# Designing a minibinder against a DUF952 domain-containing protein from Synechocystis

Target: MAIIFHIAEVPQWALAQQRGQYEADSLAEVGFIHGATASQLPKVAHTFYAGRDGLLLLEIDSERLTSQVRWEAPVHPQTIEDINHLNQEVFPHIYGAVNLGAVVSVRPLQWQQEGFNIR

Starting binder: QSLMTEAKKKKRAERVRKRMYKFLSSRPGLKDEKEKERKVDQIMRLLELYDKGDYDSFHALLKELEESKDKHIRAGTLYFEYRMFI

In silico complex, binder last:
Amino acid sequence: MAIIFHIAEVPQWALAQQRGQYEADSLAEVGFIHGATASQLPKVAHTFYAGRDGLLLLEIDSERLTSQVRWEAPVHPQTIEDINHLNQEVFPHIYGAVNLGAVVSVRPLQWQQEGFNIR
Amino acid sequence: QSLMTEAKKKKRAERVRKRMYKFLSSRPGLKDEKEKERKVDQIMRLLELYDKGDYDSFHALLKELEESKDKHIRAGTLYFEYRMFI
Repeated sequence: MAIIFHIAEVPQWALAQQRGQYEADSLAEVGFIHGATASQLPKVAHTFYAGRDGLLLLEIDSERLTSQVRWEAPVHPQTIEDINHLNQEVFPHIYGAVNLGAVVSVRPLQWQQEGFNIR
Repeated sequence: QSLMTEAKKKKRAERVRKRMYKFLSSRPGLKDEKEKERKVDQIMRLLELYDKGDYDSFHALLKELEESKDKHIRAGTLYFEYRMFI
């Protein structure tokens, strides 16, 4: 079971219910929807979403996704050597909308000062 | 990214700018509209340099903004990195 987590904004999730599929604004910005594994999620949320409200945690079964998932390293506009040597962690990117049948859980994003306790 | 036209880059820049403005608007203690606009302008220069392919200048500015003494600039820069590159 390959579970991918995605941090969604409440209004975008509400719109997904009316449209029949979830689309993040990132699709128009960079061509994919950002995901994270259970082990990546606490750092992503604490580093990049700290202090935010109005967020939901989507748990996505990637085996049910109709859009392609690619596991890709961050692409910084530094030298390729820096990226390949310094940051080889790959993140799941969803290249297209998320079909709602792939979403197995939706819950408020829970924060403690240490991040998520579950991997 | 030879597939992106100048028109597509402009559209993306407008979307990213709006998102950065919303991000800064959600931060406590940052309510002055002109101050928010100035901070968004600073962060959006990253996208400008990236789209021009001036990666040396982009890297230098990124380090500067990540190490800014302005906590709103630091947070906005990290969010920009996540949205654009992670």

All structures and binding effects here are model predictions, not experimental findings.

## Mutant 1

Is the R15M/L78K/F85D mutant expected to bind worse than the starting design? Yes, far worse, and the start remains the incumbent.

Originally, binder Arg15 touches target Ala28, and Leu78 touches target Phe48. Binder Phe85 lies against target Val75 and His76, pairing backbones with Val75. Aspartate may suit that partly nonpolar site poorly, but the mutant cannot be docked reliably, so the cause stays open.

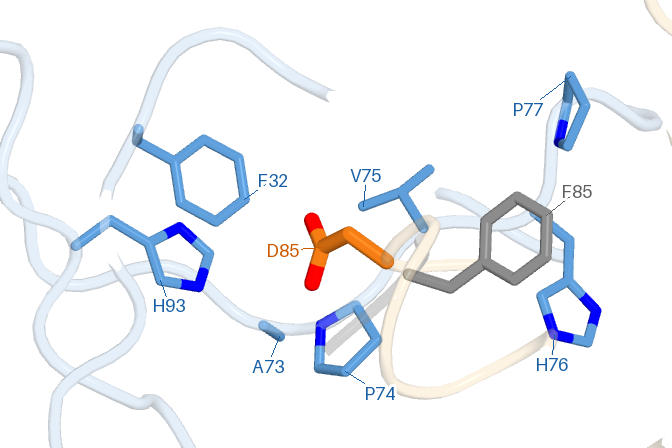
F85D near target Val75 and His76, with the old side chain gray, the new one orange and target residues blue. Here and below, any dashes link polar atoms that lie close in one sampled model; the text follows the consensus of the predictions, so the two can differ.

## Mutant 2

Does R15K alone leave predicted binding below the incumbent's? Yes, it does.

Lysine keeps the charge of binder Arg15, in helix 1, but lacks the broad, flat tip. That might matter beside target Ala28, though no dependable complex emerges to show it.

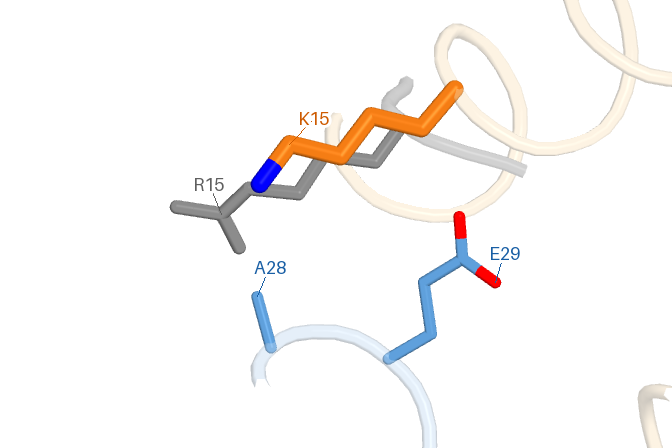
R15K near target Ala28 and Glu29.

## Mutant 3

Is E81Q/F85W a predicted gain or loss? Seemingly a large loss.

Binder Glu81 has no lasting contact to lose, whereas a bulky tryptophan could disturb Phe85's backbone pairing with target Val75. The mutant's placement is uncertain, and neither mutation is tested alone.

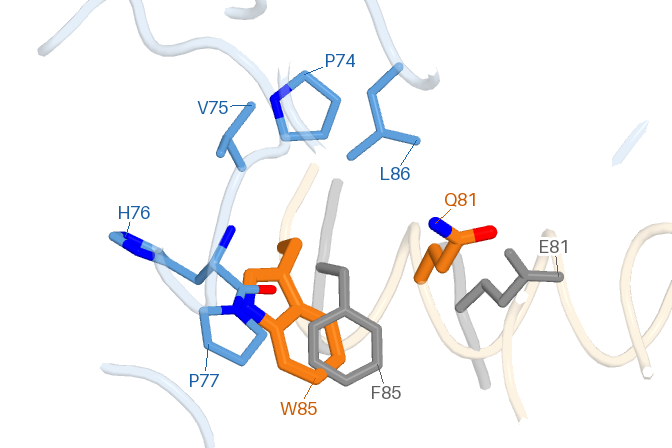
F85W and E81Q, with target Pro74, Val75 and His76.

## Mutant 4

What is the computed outcome of Y79E/R83Q/I86A? A large reduction in binding.

In the incumbent, Tyr79 rests on target Tyr49, Arg83 forms a salt bridge with target Glu29, and Ile86 nestles against target Phe48, Pro74 and Phe91. The mutations remove a ring, a positive charge and nonpolar bulk together. Any could matter, and no trustworthy binding mode is found.

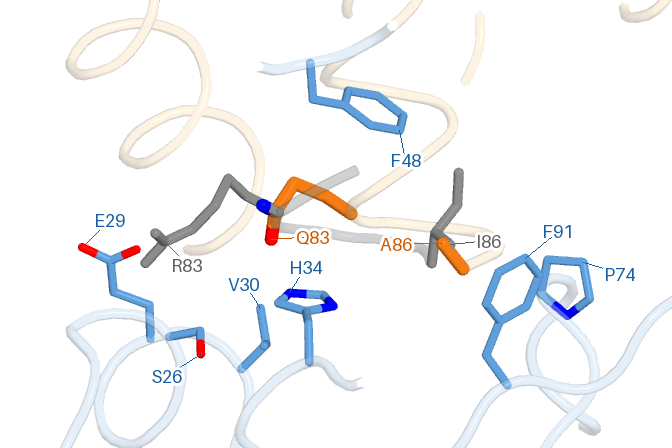
I86A and R83Q, with target Glu29, Phe48, Pro74 and Phe91.

## Mutant 5

Is F23V/E81V/I86V predicted to be a better binder than the incumbent? Yes, far better, and it takes over.

Binder Val23 preserves the contact with target Arg52. In helix 4, Val81 meets target Ile80, plausibly a better match for valine than for charged glutamate. Binder Val86 gives up target Phe48 and Pro74 but keeps Phe91 and a backbone hydrogen bond to His93. Binder Ser26 also gains backbone pairing with target Asp53. No single mutation can claim the improvement.

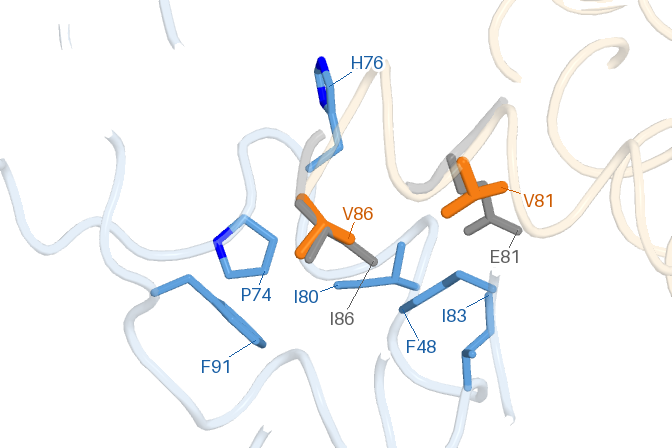
I86V and E81V, with target Ile80, Ile83 and Phe91.

## Mutant 6

How would K22R change the modelled interaction? It would strengthen it, so the mutation is kept.

Binder Lys22, in helix 1, has no stable partner, while Arg22 forms salt bridges with target Glu9 and Asp25. Arginine's reach and multiple hydrogen-bond donors probably help it span these acids.

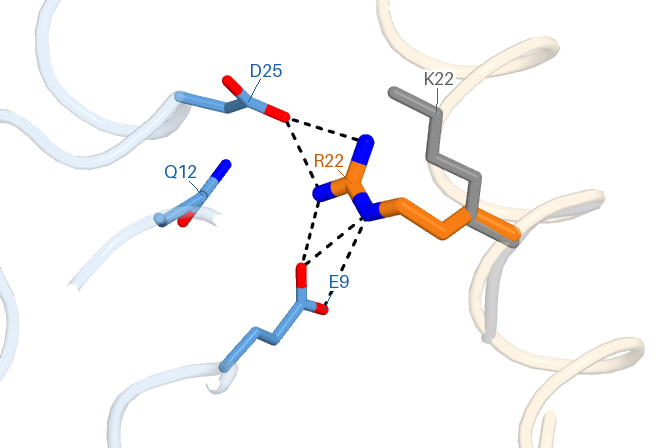
K22R with target Glu9, Gln12 and Asp25.

## Mutant 7

Should we expect E66L/R83L to bind worse? No, better, and it becomes the incumbent.

Binder Leu83 trades arginine's salt bridge with target Glu29 for nonpolar contact with Val30, retaining the backbone hydrogen bond to His34. In helix 3, Leu66 grazes target Ile80 and Asp82, where glutamate made no lasting contact. Binder Leu62 and Met84 also settle against target Ile80 and Val30, respectively. Added nonpolar contact, or removing an acid near Asp82, may explain the joint gain.

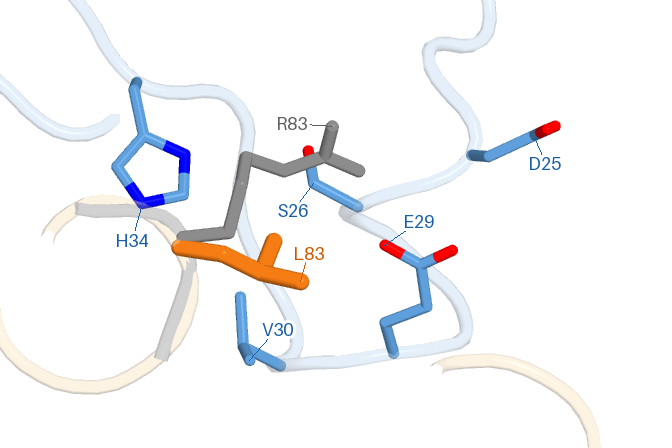
R83L with target Glu29, Val30 and His34.

## Mutant 8

Does R15F/L78I fall short of the incumbent in predicted binding? Yes, by a wide margin.

Binder Phe15 touches target Glu29 as well as Ala28, and Ile78 presses on target Phe48, which leucine only brushed. Binder Leu83 slips from target Val30 to Glu29. Nonpolar groups beside an acid may be costly, as may isoleucine's branching within a helix.

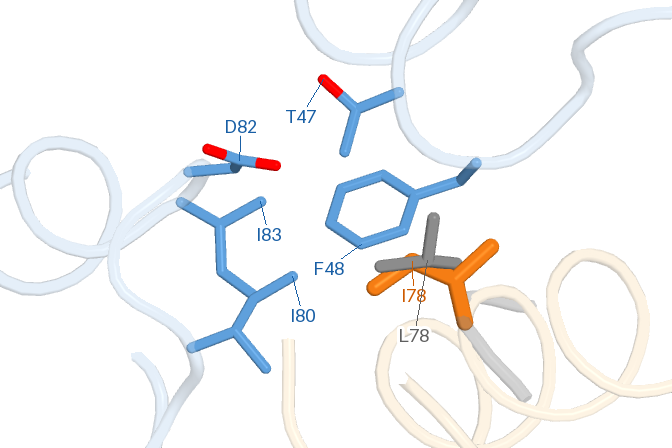
L78I with target Thr47, Phe48 and Asp82.

## Mutant 9

Does V16K help or hurt in the model? It appears to hurt.

Both valine and lysine at this helix 1 position lie against target Glu29, but lysine gains no salt bridge. Binder Arg19 also loses its packing against Glu29, so the longer side chain may unsettle a neighbor without compensation.

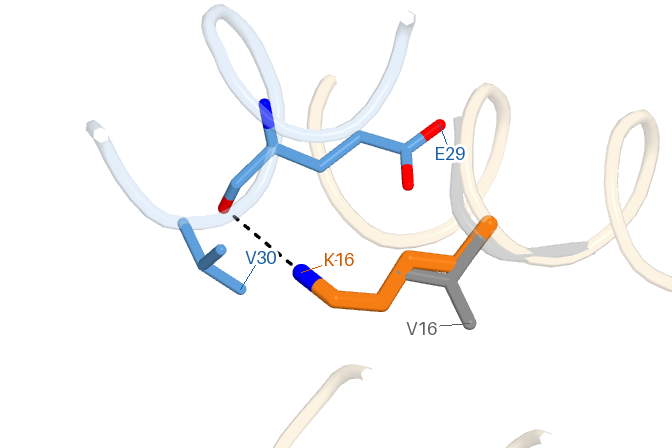
V16K with target Glu29 and Val30.

## Mutant 10

What does R15K/R19N/S26R do to computed binding? It brings no meaningful shift, and the incumbent stays.

Binder Lys15 still touches target Ala28, while Asn19 replaces a salt bridge to target Glu29 with a hydrogen bond. Binder Arg26 loses serine's hydrogen bond to target Arg52 but adds a salt bridge to Asp53, keeping the backbone pairing. Gains and losses may cancel.

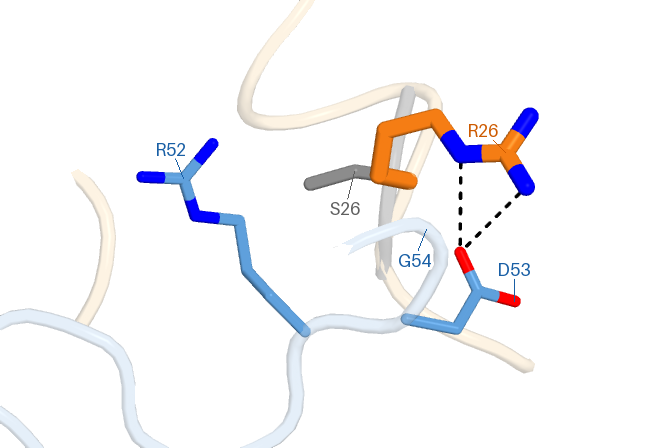
S26R with target Arg52 and Asp53.

## Mutant 11

Is Y82H/V86M expected to outperform the incumbent? No, it is a much poorer binder in the model.

Binder Tyr82 sits among target His34, Val44, Phe48 and Tyr49. The smaller, more polar histidine hydrogen-bonds to Tyr49 but no longer reaches Val44. Binder Met86 picks up target Phe48 and Leu86 while losing Phe91. Either nonpolar site may be less well filled.

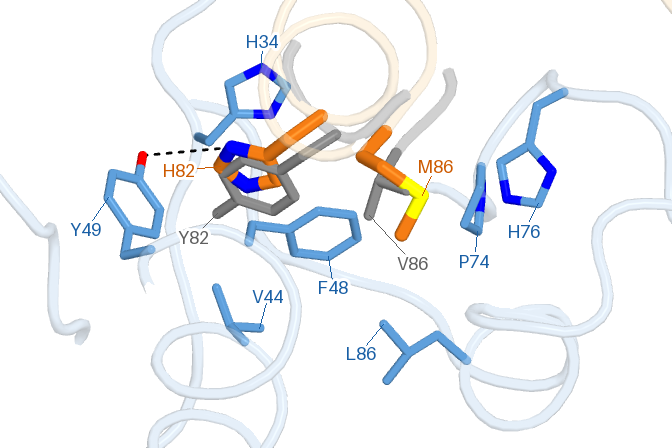
V86M and Y82H, with target His34, Val44, Phe48 and Tyr49.

## Mutant 12

How would A75V/L78I affect the predicted interaction? It would weaken it greatly.

Binder Val75, like alanine, only skims target Ala50. Binder Ile78 again leans on target Phe48, while Met84 loses target Val30. Both new side chains branch next to the backbone and could strain helix 4. L78I now features in two large losses, though never alone.

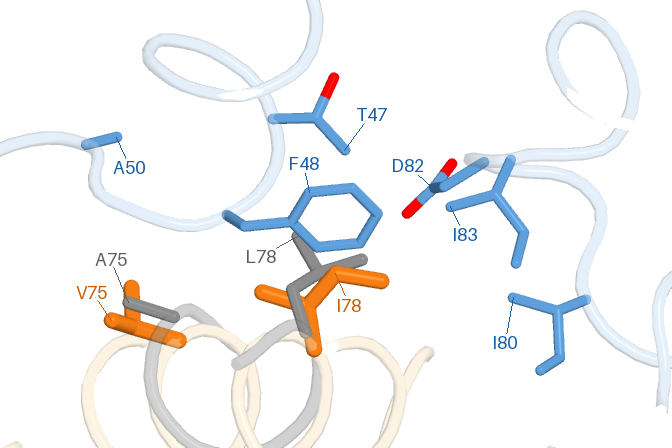
L78I and A75V, with target Phe48 and Ala50.

## Mutant 13

Is L66Y/Y79V likely to bind worse, according to the model? Yes, much worse.

Binder Tyr66 makes fuller contact than leucine with target Ile80 and Asp82, hydrogen-bonding to the latter. However, binder Val79 loses the aromatic contact with target Tyr49 and merely brushes Phe48 and Arg52. The missing ring is a plausible cause, although it is not isolated.

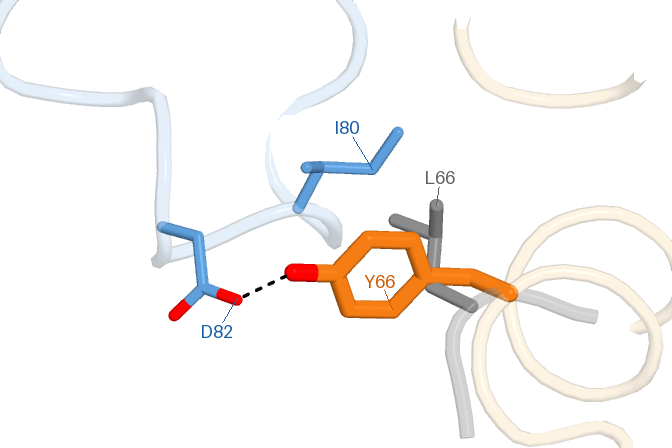
L66Y with target Ile80 and Asp82.

## Mutant 14

Is R15K/R27W/L66N a weaker predicted binder than the incumbent? Yes, it is weaker.

Binder Lys15 stays on target Ala28. In the loop after helix 1, Trp27 keeps a hydrogen bond to the backbone of target Ala50 and also covers Gly51 and Arg52. Polar Asn66 loses leucine's light contacts, while binder Leu62 and Leu83 leave target Ile80 and Val30. These nonpolar losses may outweigh what tryptophan adds.

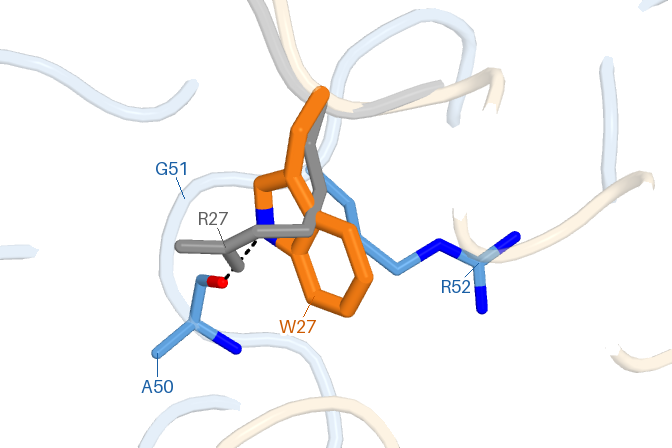
R27W with target Ala50, Gly51 and Arg52.

## Mutant 15

Does Q1L/R22K/R27F come out as a computed gain or loss? Seemingly neither, so the incumbent stands.

Binder position 1 has no stable contact either way. Binder Lys22 bridges to target Asp25 but not Glu9. Binder Phe27 exchanges the hydrogen bond to target Ala50 for packing on Gly51 and Arg52. That packing, or binder Arg19's added salt bridge to target Asp25, may offset the losses.

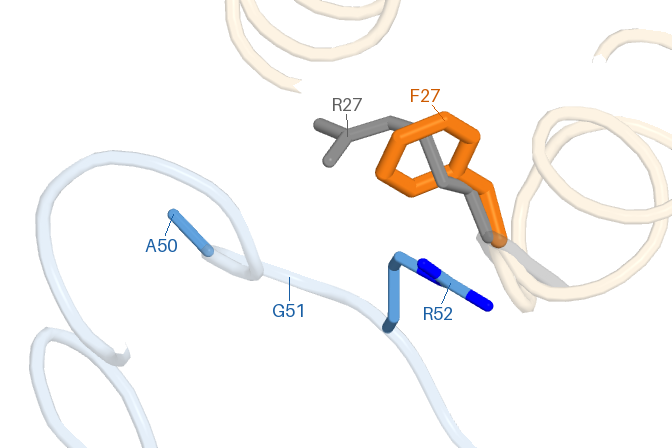
R27F with target Ala50, Gly51 and Arg52.

## Mutant 16

What is the predicted effect of L78K alone? No appreciable change, and it is not adopted.

Like leucine, binder Lys78 only grazes target Thr47 and Phe48, and its flexible chain can presumably keep the charge in solvent. This tolerance hints that the other mutations drove the loss in mutant 1, though the background differs.

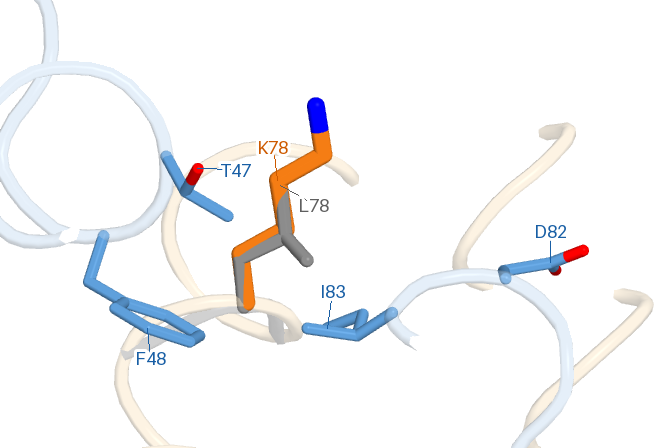
L78K with target Thr47, Phe48 and Ile83.

## What the predictions favor

The best design is mutant 7, carrying K22R, F23V, E66L, E81V, R83L and I86V. It has a confidently modelled interface and is predicted to bind far better than the start.

Final binder: QSLMTEAKKKKRAERVRKRMYRVLSSRPGLKDEKEKERKVDQIMRLLELYDKGDYDSFHALLKELLESKDKHIRAGTLYFVYLMFV

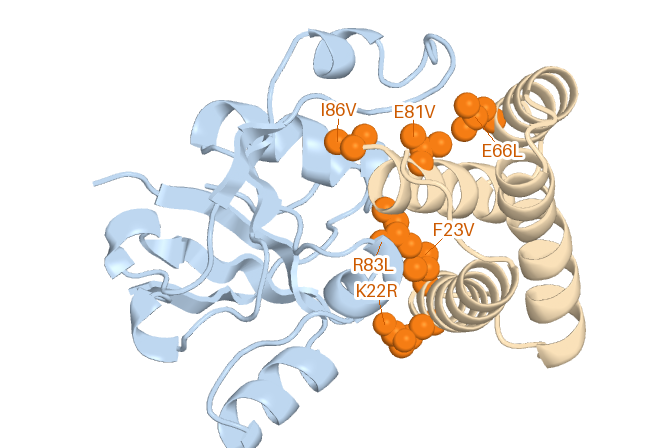
The final complex, with the target pale blue, the binder pale orange and side chains that differ from the start as orange spheres.

The predictions favor a largely nonpolar face on binder helix 4 and its tail. Tyr79 and Tyr82 supply rings for the target's aromatic patch around Phe48 and Tyr49, while Leu83 and Met84 cover target Val30. Binder Phe85 rests on target Val75, and compact Val86 on Pro74 and Phe91. Backbone hydrogen bonds tie this segment to target His34, Val75 and His93. Binder Phe58, Leu62 and Val81 extend the nonpolar contact to target Pro77, Ile80 and Ile83.

On helix 1, the model favors arginine at 22, facing target Glu9 and Asp25, and valine over lysine at 16. Arginine is the safer choice at 15, while positions 19, 26 and 27 tolerate some combined changes.

Lysine at 16 is best avoided. With less certainty, since they appear only in combinations, so are isoleucine at 78 and replacements for the aromatics at 79, 82 and 85. An added contact does not by itself mean better predicted binding.